# Shaping a minibinder for a Streptomyces ATP-binding protein

The starting design is a 92-residue minibinder set against an ATP-binding protein from Streptomyces, or possibly one domain of it.

Target sequence: MRNWAVTPSGGAAARVGREVATALDQWGYRPKDDQPQQVVELLLRSAAQDGGRRVSLHLADDEDRNQVMLLALSHRQDMPTGDDDQVLRDAEHMRALAALGPRDVGVETTPDGRRWWAGLDLPHPGRVHDLDERRPRMAVRGPGKLEGPPLPA

Starting design: MSERELPLSNPELQAEILRRVQERFERGELRRGDDGWYEVEVREVLRGIPDRVPNVPMQLAVVYLALKVADIPARLQFEDGVWRARFRIRER

Computed backbone of the complex, before any changes:
């Protein structure tokens, strides 16, 4: 697993995207295009819009599925509540992330901030696997520990 | 928030969305994911509602907001081409 602490700035997202691409190459992944960089940049932009002073990016490797998980955390101490414009911006960012190609994307609000994630299915030529014996696992989306009250009666 | 109604801040729409989710839950019609959260397709929750919700970002937003206003833990999720809201329900 690799982690980055990111101060939101005009060049930071692109730099982190390149560092993620380097880490993926070191792990043996061979992306066909710059999808990982584009996803990283959008994840970081999404987390930065939450207004936190710092964001972090987390990269995890699922060798069994040739899949990587990217997670961006906003680390905001307080969360917006009931703001229509923020909810619409979240939905627009979710649509933009999905449009980049990841089959699994999500957003979750926690007491410590917001979690944005995307699961990437990337080629890994060094992991030749007999697909007849192994089915793809569904990606576990950035799980929250939040439990809330029941639905209103 | 302005007294002028915004599409997302429509209390009657929020109540209808919550009624539909609650009704499906009580009928045992909601799927429960491996993480213990219940889920609905956004499109199915909004079925038959007039053209007040014309696009995908708006559809996601109105469902998500209805859950947030009711203080229900919620996630928006896209999985294999399907937009879902996931949420936590406490059983009695």
């Amino acid at each position: 697993m690799r982690n980055w602490a990111v101060t939101p700035s005009g060049g930071a997202a692109a730099r982190v995207g390149r560092e993620v691409a380097t880490a993926l190459d070191q792990w043996g992944y061979r992306p066909k295009d710059d999808q990982p960089q584009q996803v990283v940049e959008l994840l970081l932009r999404s987390a930065a819009q939450d207004g936190g002073r710092r964001v972090s990016l987390h990269l995890a490797d699922d060798e069994d599925r040739n899949q990587v998980m990217l997670l961006a955390l906003s680390h905001r101490q307080d969360m917006p509540t009931g703001d229509d414009d923020q909810v619409l911006r979240d939905a627009e960012h979710m649509r933009a992330l999905a449009a980049l190609g990841p089959r699994d994307v999500g957003v979750e609000t926690t007491p410590d901030g917001r979690r944005w994630w995307a699961g990437l299915d990337l080629p890994h030529p060094g992991r030749v696997h007999d697909l007849d014996e192994r089915r793809p696992r569904m990606a576990v989306r950035g799980p929250g520990k939040l439990e809330g009250p029941p639905l209103p009666a | 928030m302005s007294e002028r109604e915004l599409p997302l801040s429509n209390p009657e729409l929020q109540a209808e969305i919550l009624r539909r989710v609650q009704e499906r839950f009580e009928r045992g019609e909601l799927r429960r994911g491996d993480d213990g959260w219940y889920e609905v397709e956004v499109r199915e929750v909004l079925r038959g509602i007039p053209d007040r919700v014309p696009n995908v970002p708006m559809q996601l937003a109105v469902v998500y907001l209805a859950l947030k206003v009711a203080d229900i833990p919620a996630r928006l999720q896209f999985e294999d081409g399907v937009w879902r809201a996931r949420f936590r329900i406490r059983e009695r």

All structures and outcomes here are computed predictions, with no experimental check.

The binder's helix 3 lies against a target helix: P57 meets target A91, E92 and R95, L60 meets target A91, and A61, Y64 and L65 gather around target V87. On strand 3, W83 covers target M94, R95 and A98. Strand 2 and the following loop pair with a target strand, with backbone hydrogen bonds from L76, F78 and D80 to target V107, V105 and R103, respectively.

Each mutant is made from, and compared with, the best design so far, called the template. Residues belong to the binder unless marked as the target's.

## L8→N + P57→D

What happens with asparagine at loop position 8 and aspartate in helix 3?

The mutant ranks far worse, and the template stays. L8 rested against target D84, and P57 against target A91, E92 and R95, but the mutant cannot be placed reliably. Aspartate may be repelled by target E92, although the two replacements are not tested separately.

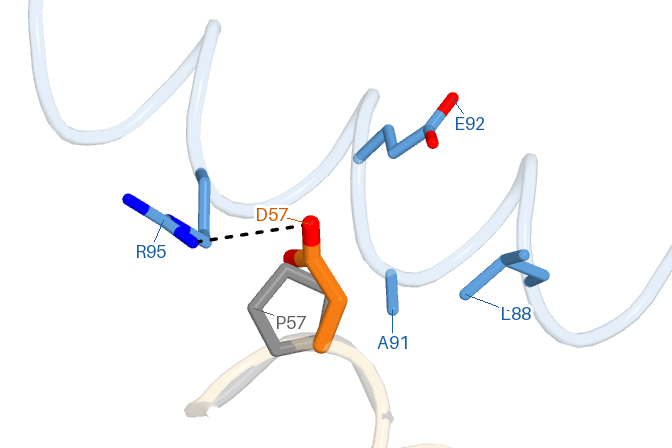
P57→D is shown with the old side chain gray, the new one orange, and target L88, A91, E92 and R95 blue. Throughout, dashed lines are the polar contacts of just the one model drawn; only those that persist from model to model count as bonds in the text.

## Q22→M + I72→L + R75→T + R90→I

How does the design fare without two arginines, alongside replacements in helix 1 and a loop?

It scores below the template, with no dependable docking arrangement. Of these positions, only R75 on strand 2 had a steady contact, a salt bridge with target E108. Short, neutral threonine cannot reproduce that, which may contribute to the decline.

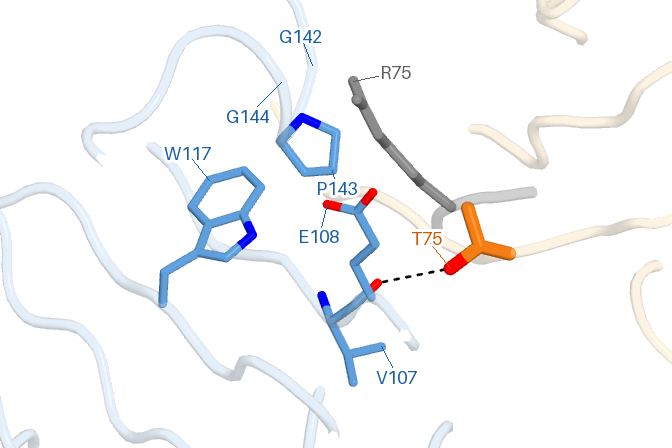
R75→T appears with target V107, E108 and W117.

## L8→Q + V21→Y + F25→V + M58→L

What comes of redistributing bulk in helix 1 while altering a loop and helix 3?

The combination is predicted to diminish binding. L8 leaned on target D84 and M58 grazed target L88, while V21 and F25 had no consistent partner on the target. The mutant's placement is uncertain, so the cause could lie at the interface or within the binder's fold.

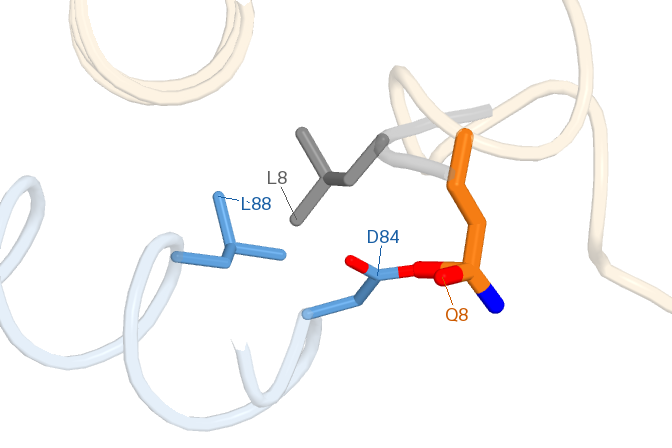
L8→Q is drawn with target D84 and L88.

## A70→S + R86→Y

How are serine in helix 3 and tyrosine in strand 3 received?

They are strongly disfavored by the calculation, which finds no convincing fit. A70 had no regular target contact, and R86 sat near the like charge of target R141. Removing that repulsion would ordinarily help, so the contacts do not explain this result.

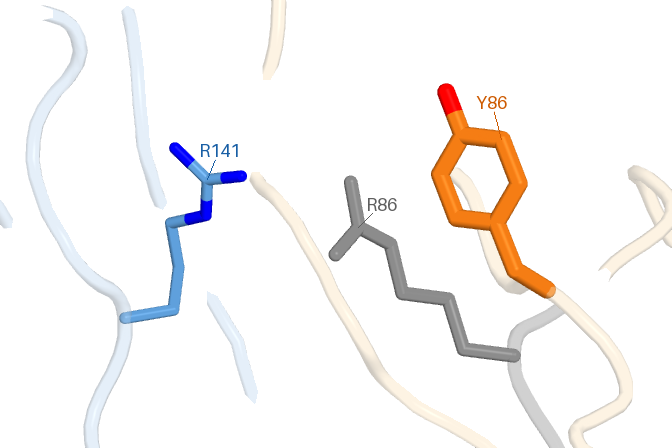
R86→Y is overlaid on the template's pose, with target R141.

## L65→Y + W83→Y

What do tyrosines in helix 3 and strand 3 do?

The mutant ranks about level with the template, which is retained. Where L65 met target V87, Y65 contacts and hydrogen-bonds to target D84. Y83 only brushes the patch tryptophan covered, target M94, R95 and A98, while the binder shifts and L76 reaches target M94. Gains and losses plausibly cancel.

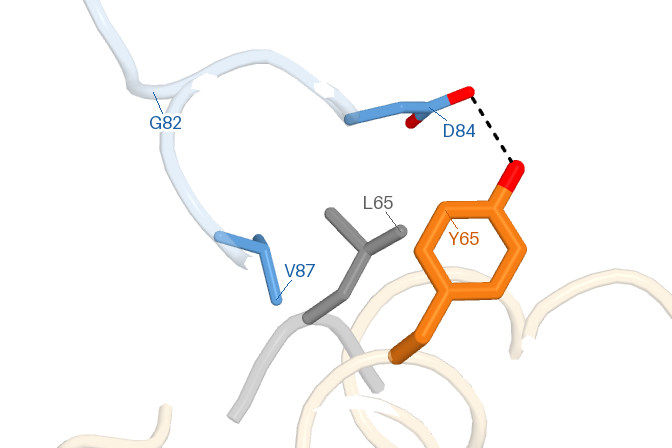
L65→Y is shown with target G82, D84 and V87.

## M1→S + Y64→R + Q77→W

What follows from serine at the N-terminus, arginine in helix 3 and tryptophan in strand 2?

Together they are predicted to destabilize the complex greatly. M1 made no lasting contact, but Y64 lay against target V87 and Q77 against target R141. A charge beside valine or a bulky ring on the pairing strand might be responsible, though the modelled complex is too uncertain to tell.

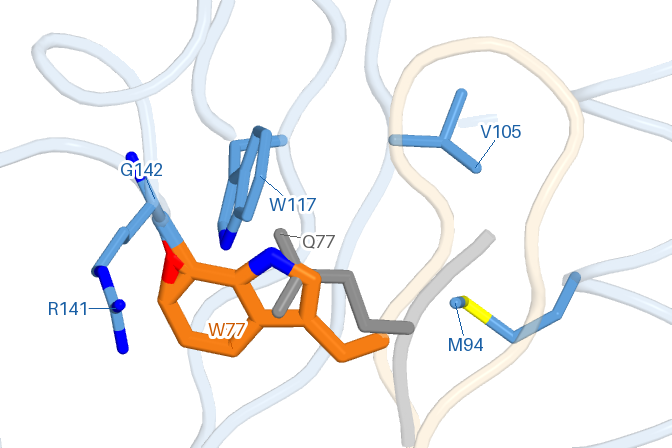
Q77→W appears with target V105, W117 and R141.

## S9→I + L76→Y + R86→I

How do two isoleucines fare alongside a tyrosine in strand 2?

This mutant scores far below the template and has no reliable placement. Isoleucine lacks the hydroxyl of S9, a loop residue that hydrogen-bonded to target D84. Tyrosine might crowd the backbone pairing of position 76 with target V107. Moving R86's charge out of the way of target R141 again fails to rescue a mutant.

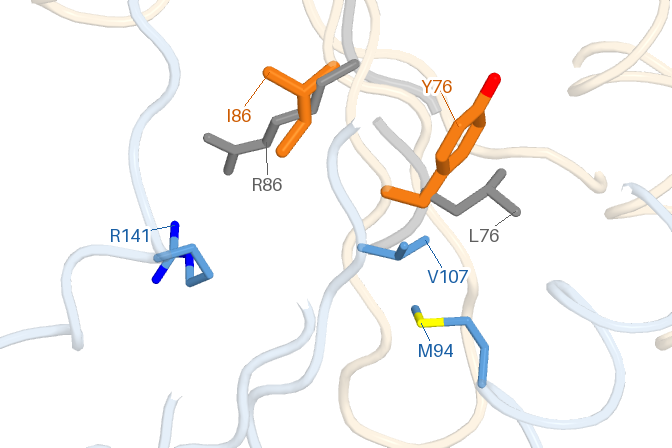
L76→Y + R86→I is overlaid on the template's pose, with target M94, V107 and R141.

## L60→F + E79→D + W83→A

What if helix 3 gains a ring, strand 3 loses one, and an acid in strand 2 shortens?

Predicted binding is essentially unchanged, and the template stays. F60 keeps leucine's contact with target A91 and adds target M94, D79 moves the salt bridge from target R141 to target R137, and A83 loses tryptophan's contacts. In the shifted complex, L76 and F78 also reach target M94, perhaps compensating for the missing ring.

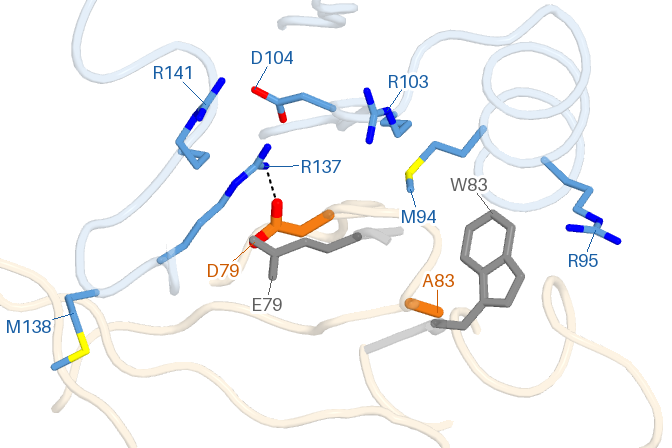
E79→D + W83→A is drawn with target M94, R95, R137 and R141.

## Y64→D + L67→F + L76→E

What is the effect of acids in helix 3 and strand 2, together with phenylalanine at 67?

The calculation heavily disfavors them and settles on no clear arrangement. Y64 covered target V87, L76 paired with target V107, and L67 had no steady contact. Burying carboxylates against nonpolar residues strips them of water, a likely cost here.

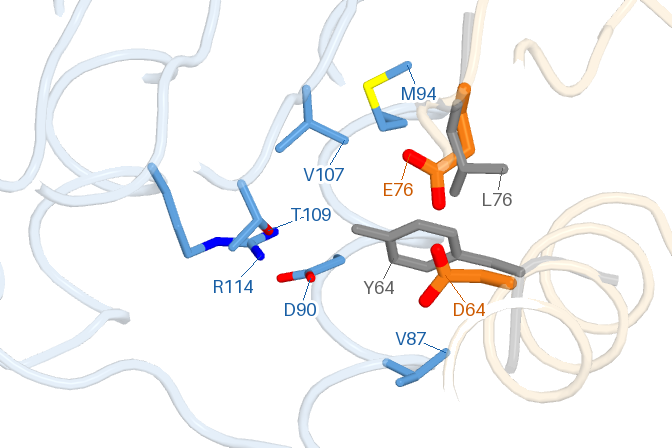
L76→E + Y64→D is overlaid on the template's pose, with target V87, D90, M94 and V107.

## D71→R + R75→K + Q77→E

How does rearranging the charged groups on strand 2 and the preceding loop turn out?

The mutant ranks far worse, and its position on the target is unresolved. Lysine could in principle keep R75's salt bridge with target E108, and glutamate could attract Q77's neighbour, target R141. D71 had no consistent contact. Simple charge matching does not account for the loss.

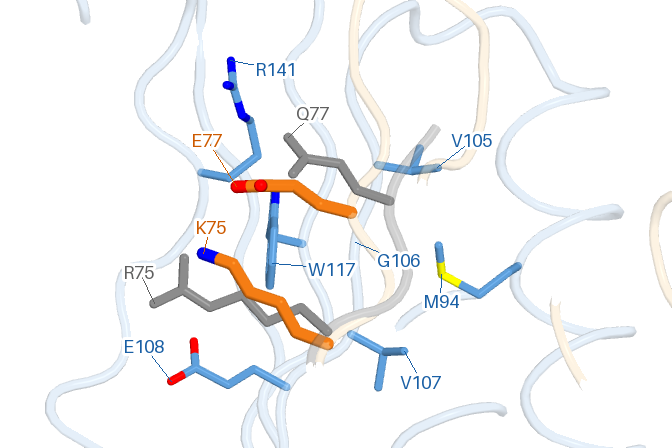
R75→K + Q77→E is overlaid on the template's pose, with target E108, W117 and R141.

## Q22→W + W83→V

What results from tryptophan in helix 1 and valine in strand 3?

The pair is predicted to diminish binding sharply, leaving no trustworthy model of the complex. Valine offers less surface than W83 gave target M94, R95 and A98, yet alanine was tolerated in different company. The earlier companion replacements may have compensated, or W22 may disturb the binder from a position that had no regular target contact.

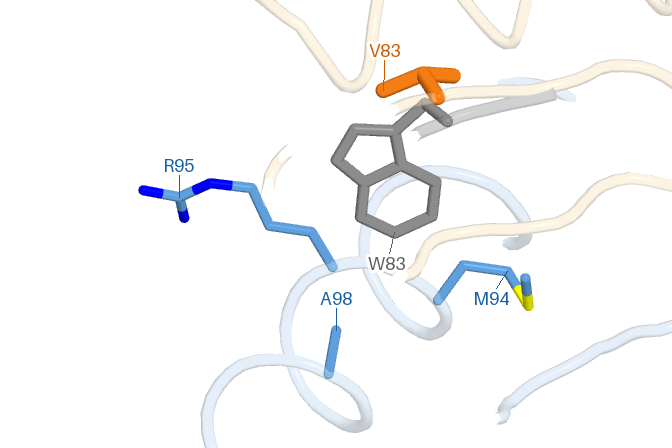
W83→V is overlaid on the template's pose, with target M94, R95 and A98.

## D34→P + L60→F

What happens when phenylalanine at 60 is paired with a loop proline?

The mutant ranks better and becomes the template. P34 rests against target V140, where aspartate had no steady contact, while F60 gives up leucine's contact with target A91. The binder shifts: W37 meets target E108, M58 meets target L88, and Y64 hydrogen-bonds to target T109, as P57 leaves target A91 and E92. Proline may help by stiffening the loop and offering nonpolar surface, but its effect is not isolated.

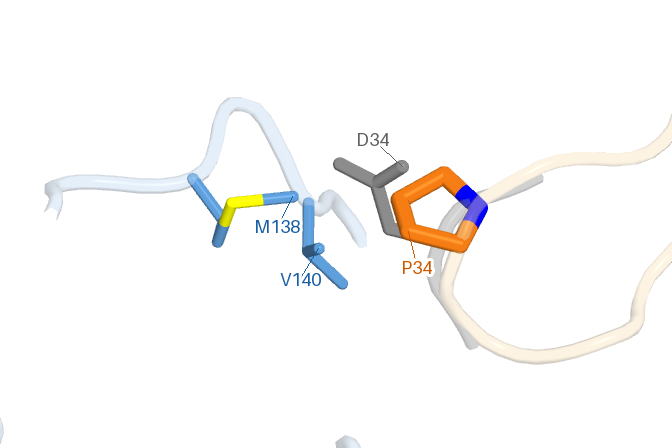
D34→P is shown with target M138 and V140, with the old binder overlaid on the new pose.

## L8→Y + R75→E

How does this template take a loop tyrosine and a charge reversal in strand 2?

The mutant scores far below it and cannot be docked with confidence. L8 made a backbone hydrogen bond to target D84, while R75 lay against target W117 and formed a salt bridge with target E108. Glutamate would turn that attraction into repulsion, though Y8 may share the blame.

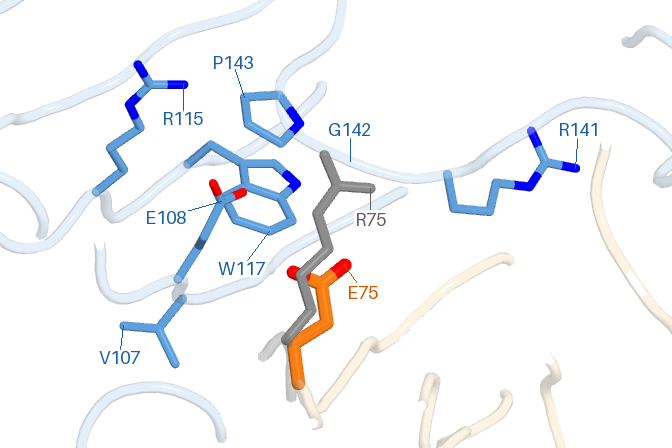
R75→E appears with target E108, R115 and W117.

## P7→Y + E79→I

What do tyrosine at loop position 7 and isoleucine in strand 2 bring?

They are disfavored by the calculation and are dropped. Y7 loses proline's faint contact with target D84, while I79 keeps glutamate's contact with target R141 and adds target M138. As the binder moves, R4 gains a salt bridge with target D85 and P57 regains target A91 and E92. However, S9 loses its hydrogen bonding to target D84 and W37 leaves target E108, which may outweigh the gains.

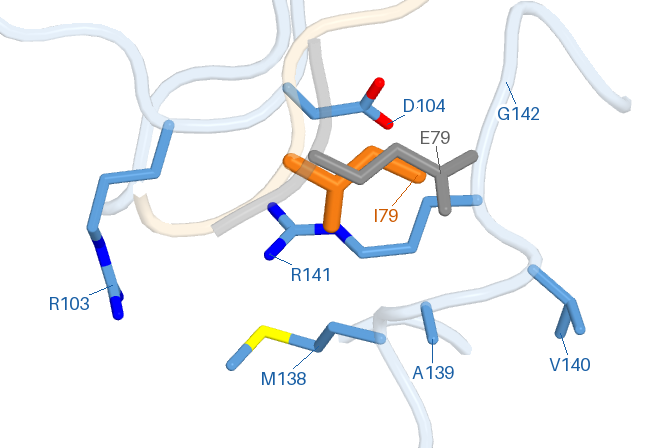
E79→I is drawn with target M138 and R141.

## W37→Y + P57→V + F60→L

What if loop position 37 takes tyrosine, while helix 3 takes valine and returns to leucine at 60?

The combination is predicted to boost binding greatly and becomes the template. Y37 hydrogen-bonds to target E108, which tryptophan simply leaned against. Where P57 only skimmed target R95, V57 sits against target A91, E92 and R95, and L60 recovers target A91.

The repositioned binder also brings Y64 onto target V87 and W83 onto target A98, and Q77 hydrogen-bonds to target D104, although Y64's bond to target T109 is lost. Compact aliphatic side chains seem to let the helices nest well, but the credit belongs to all three replacements together.

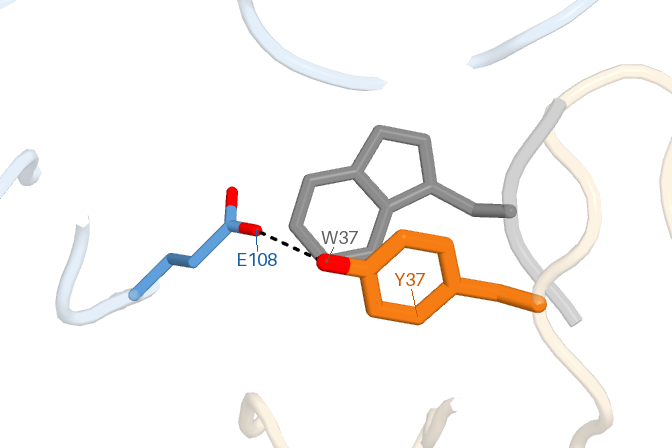
W37→Y is shown with target E108.

## V21→I + E41→D + L65→M + F78→Y

How do four conservative replacements across the helices and strands add up?

They are predicted to stabilize the complex, and all pass into the template. Positions 21 and 41 lack steady target contacts before and after, and M65 meets target V87 as leucine did. On strand 2, Y78 keeps phenylalanine's contacts with target A98 and R103 and its backbone bond to target V105, and now also nestles against that valine. Y64 gains a hydrogen bond to target D90. A closer fit is a plausible explanation, though no single replacement can claim it.

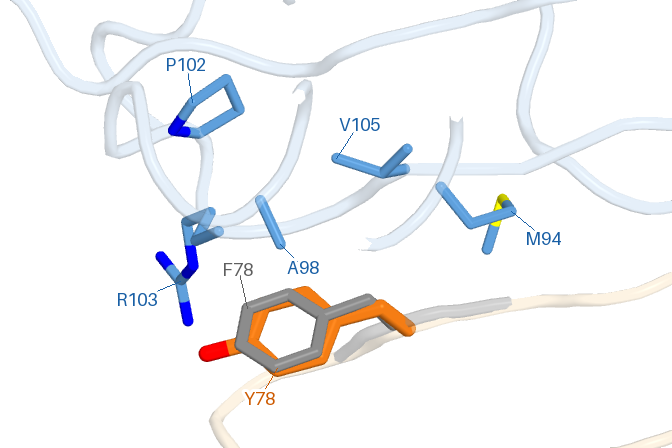
F78→Y appears with target A98, P102, R103 and V105.

## V42→I + R43→E

What do a larger aliphatic side chain and a charge reversal do in helix 2?

The mutant scores about the same as the template and is not adopted. Neither position engages the target consistently, before or after, which probably explains the indifference.

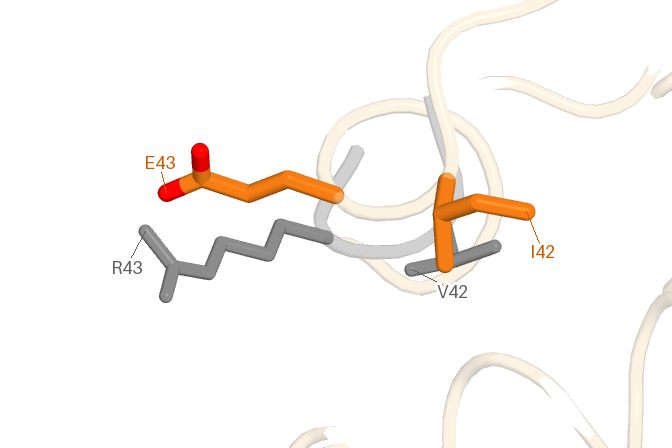
V42→I + R43→E is shown with no target residue near enough to draw.

## D35→W + Y37→M + K68→H

What comes of tryptophan and methionine in a loop, with histidine in helix 3?

The ranking hardly moves, and the template stays. W35 gains a contact with target V140, while M37 grazes target E108, as Y37 does in this template. H68 settles against target T81, one of several residues lysine only brushed, and R75 picks up target W117. Added contacts need not improve a prediction.

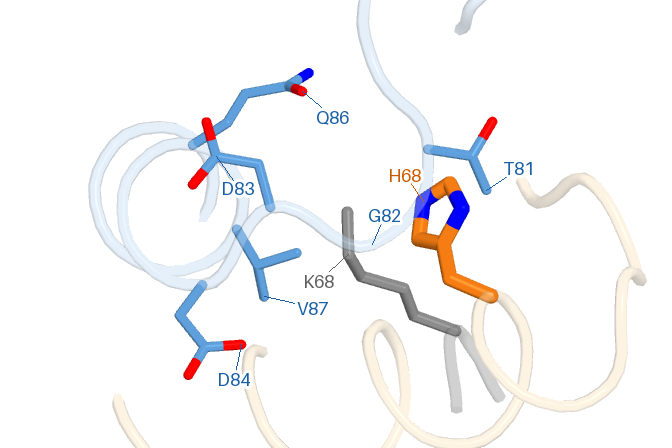
K68→H is drawn with target T81, G82, D83, Q86 and V87.

## V21→I + D34→P + W37→Y + E41→D + P57→V + L65→M + F78→Y

The best design carries these replacements, ranks far better than the start, and has a confidently predicted interface.

Final design: MSERELPLSNPELQAEILRRIQERFERGELRRGPDGYYEVDVREVLRGIPDRVPNVVMQLAVVYMALKVADIPARLQYEDGVWRARFRIRER

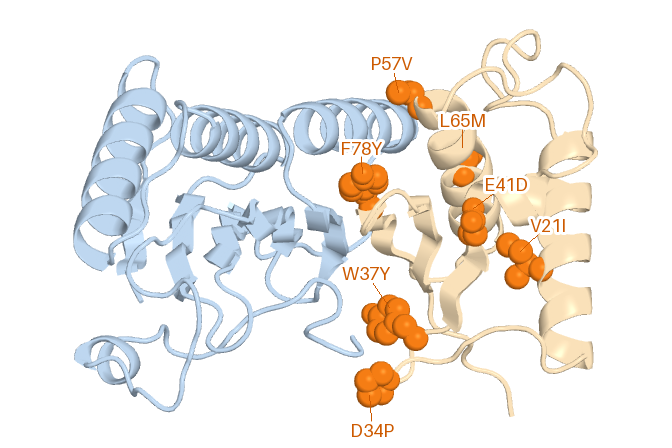
The whole final complex shows the target in pale blue, the binder in pale orange, and side chains that differ from the start as orange spheres.

## What does this target want from a binder?

The predictions favor a largely nonpolar face against the target helix. V56 meets target R95, V57 meets target A91, E92 and R95, and L60 meets target A91, all with modest aliphatic side chains. M65 and Y64 cover target V87, with the tyrosine also hydrogen-bonding to target D90. W83 spans target M94, R95 and A98, although tyrosine and alanine are each tolerated there in particular combinations.

They also favor backbone pairing of L76, Y78 and D80 with target V107, V105 and R103. Leucine at 76 and an aromatic ring at 78 supply nonpolar contact, supported by polar partners: R75 with target E108, Q77 with target D104, and D80 with target R103.

The calculation disfavors mutants with aspartate at 57, a charge at 64, tyrosine or glutamate at 76, or tryptophan or glutamate at 77, as well as every mutant replacing L8, R75 or R86. Since these replacements always come with others, they are cautions and not isolated causes. Overall, the predictions favor keeping the strand pairing and its salt bridges intact, and avoiding new charges on the nonpolar face of helix 3.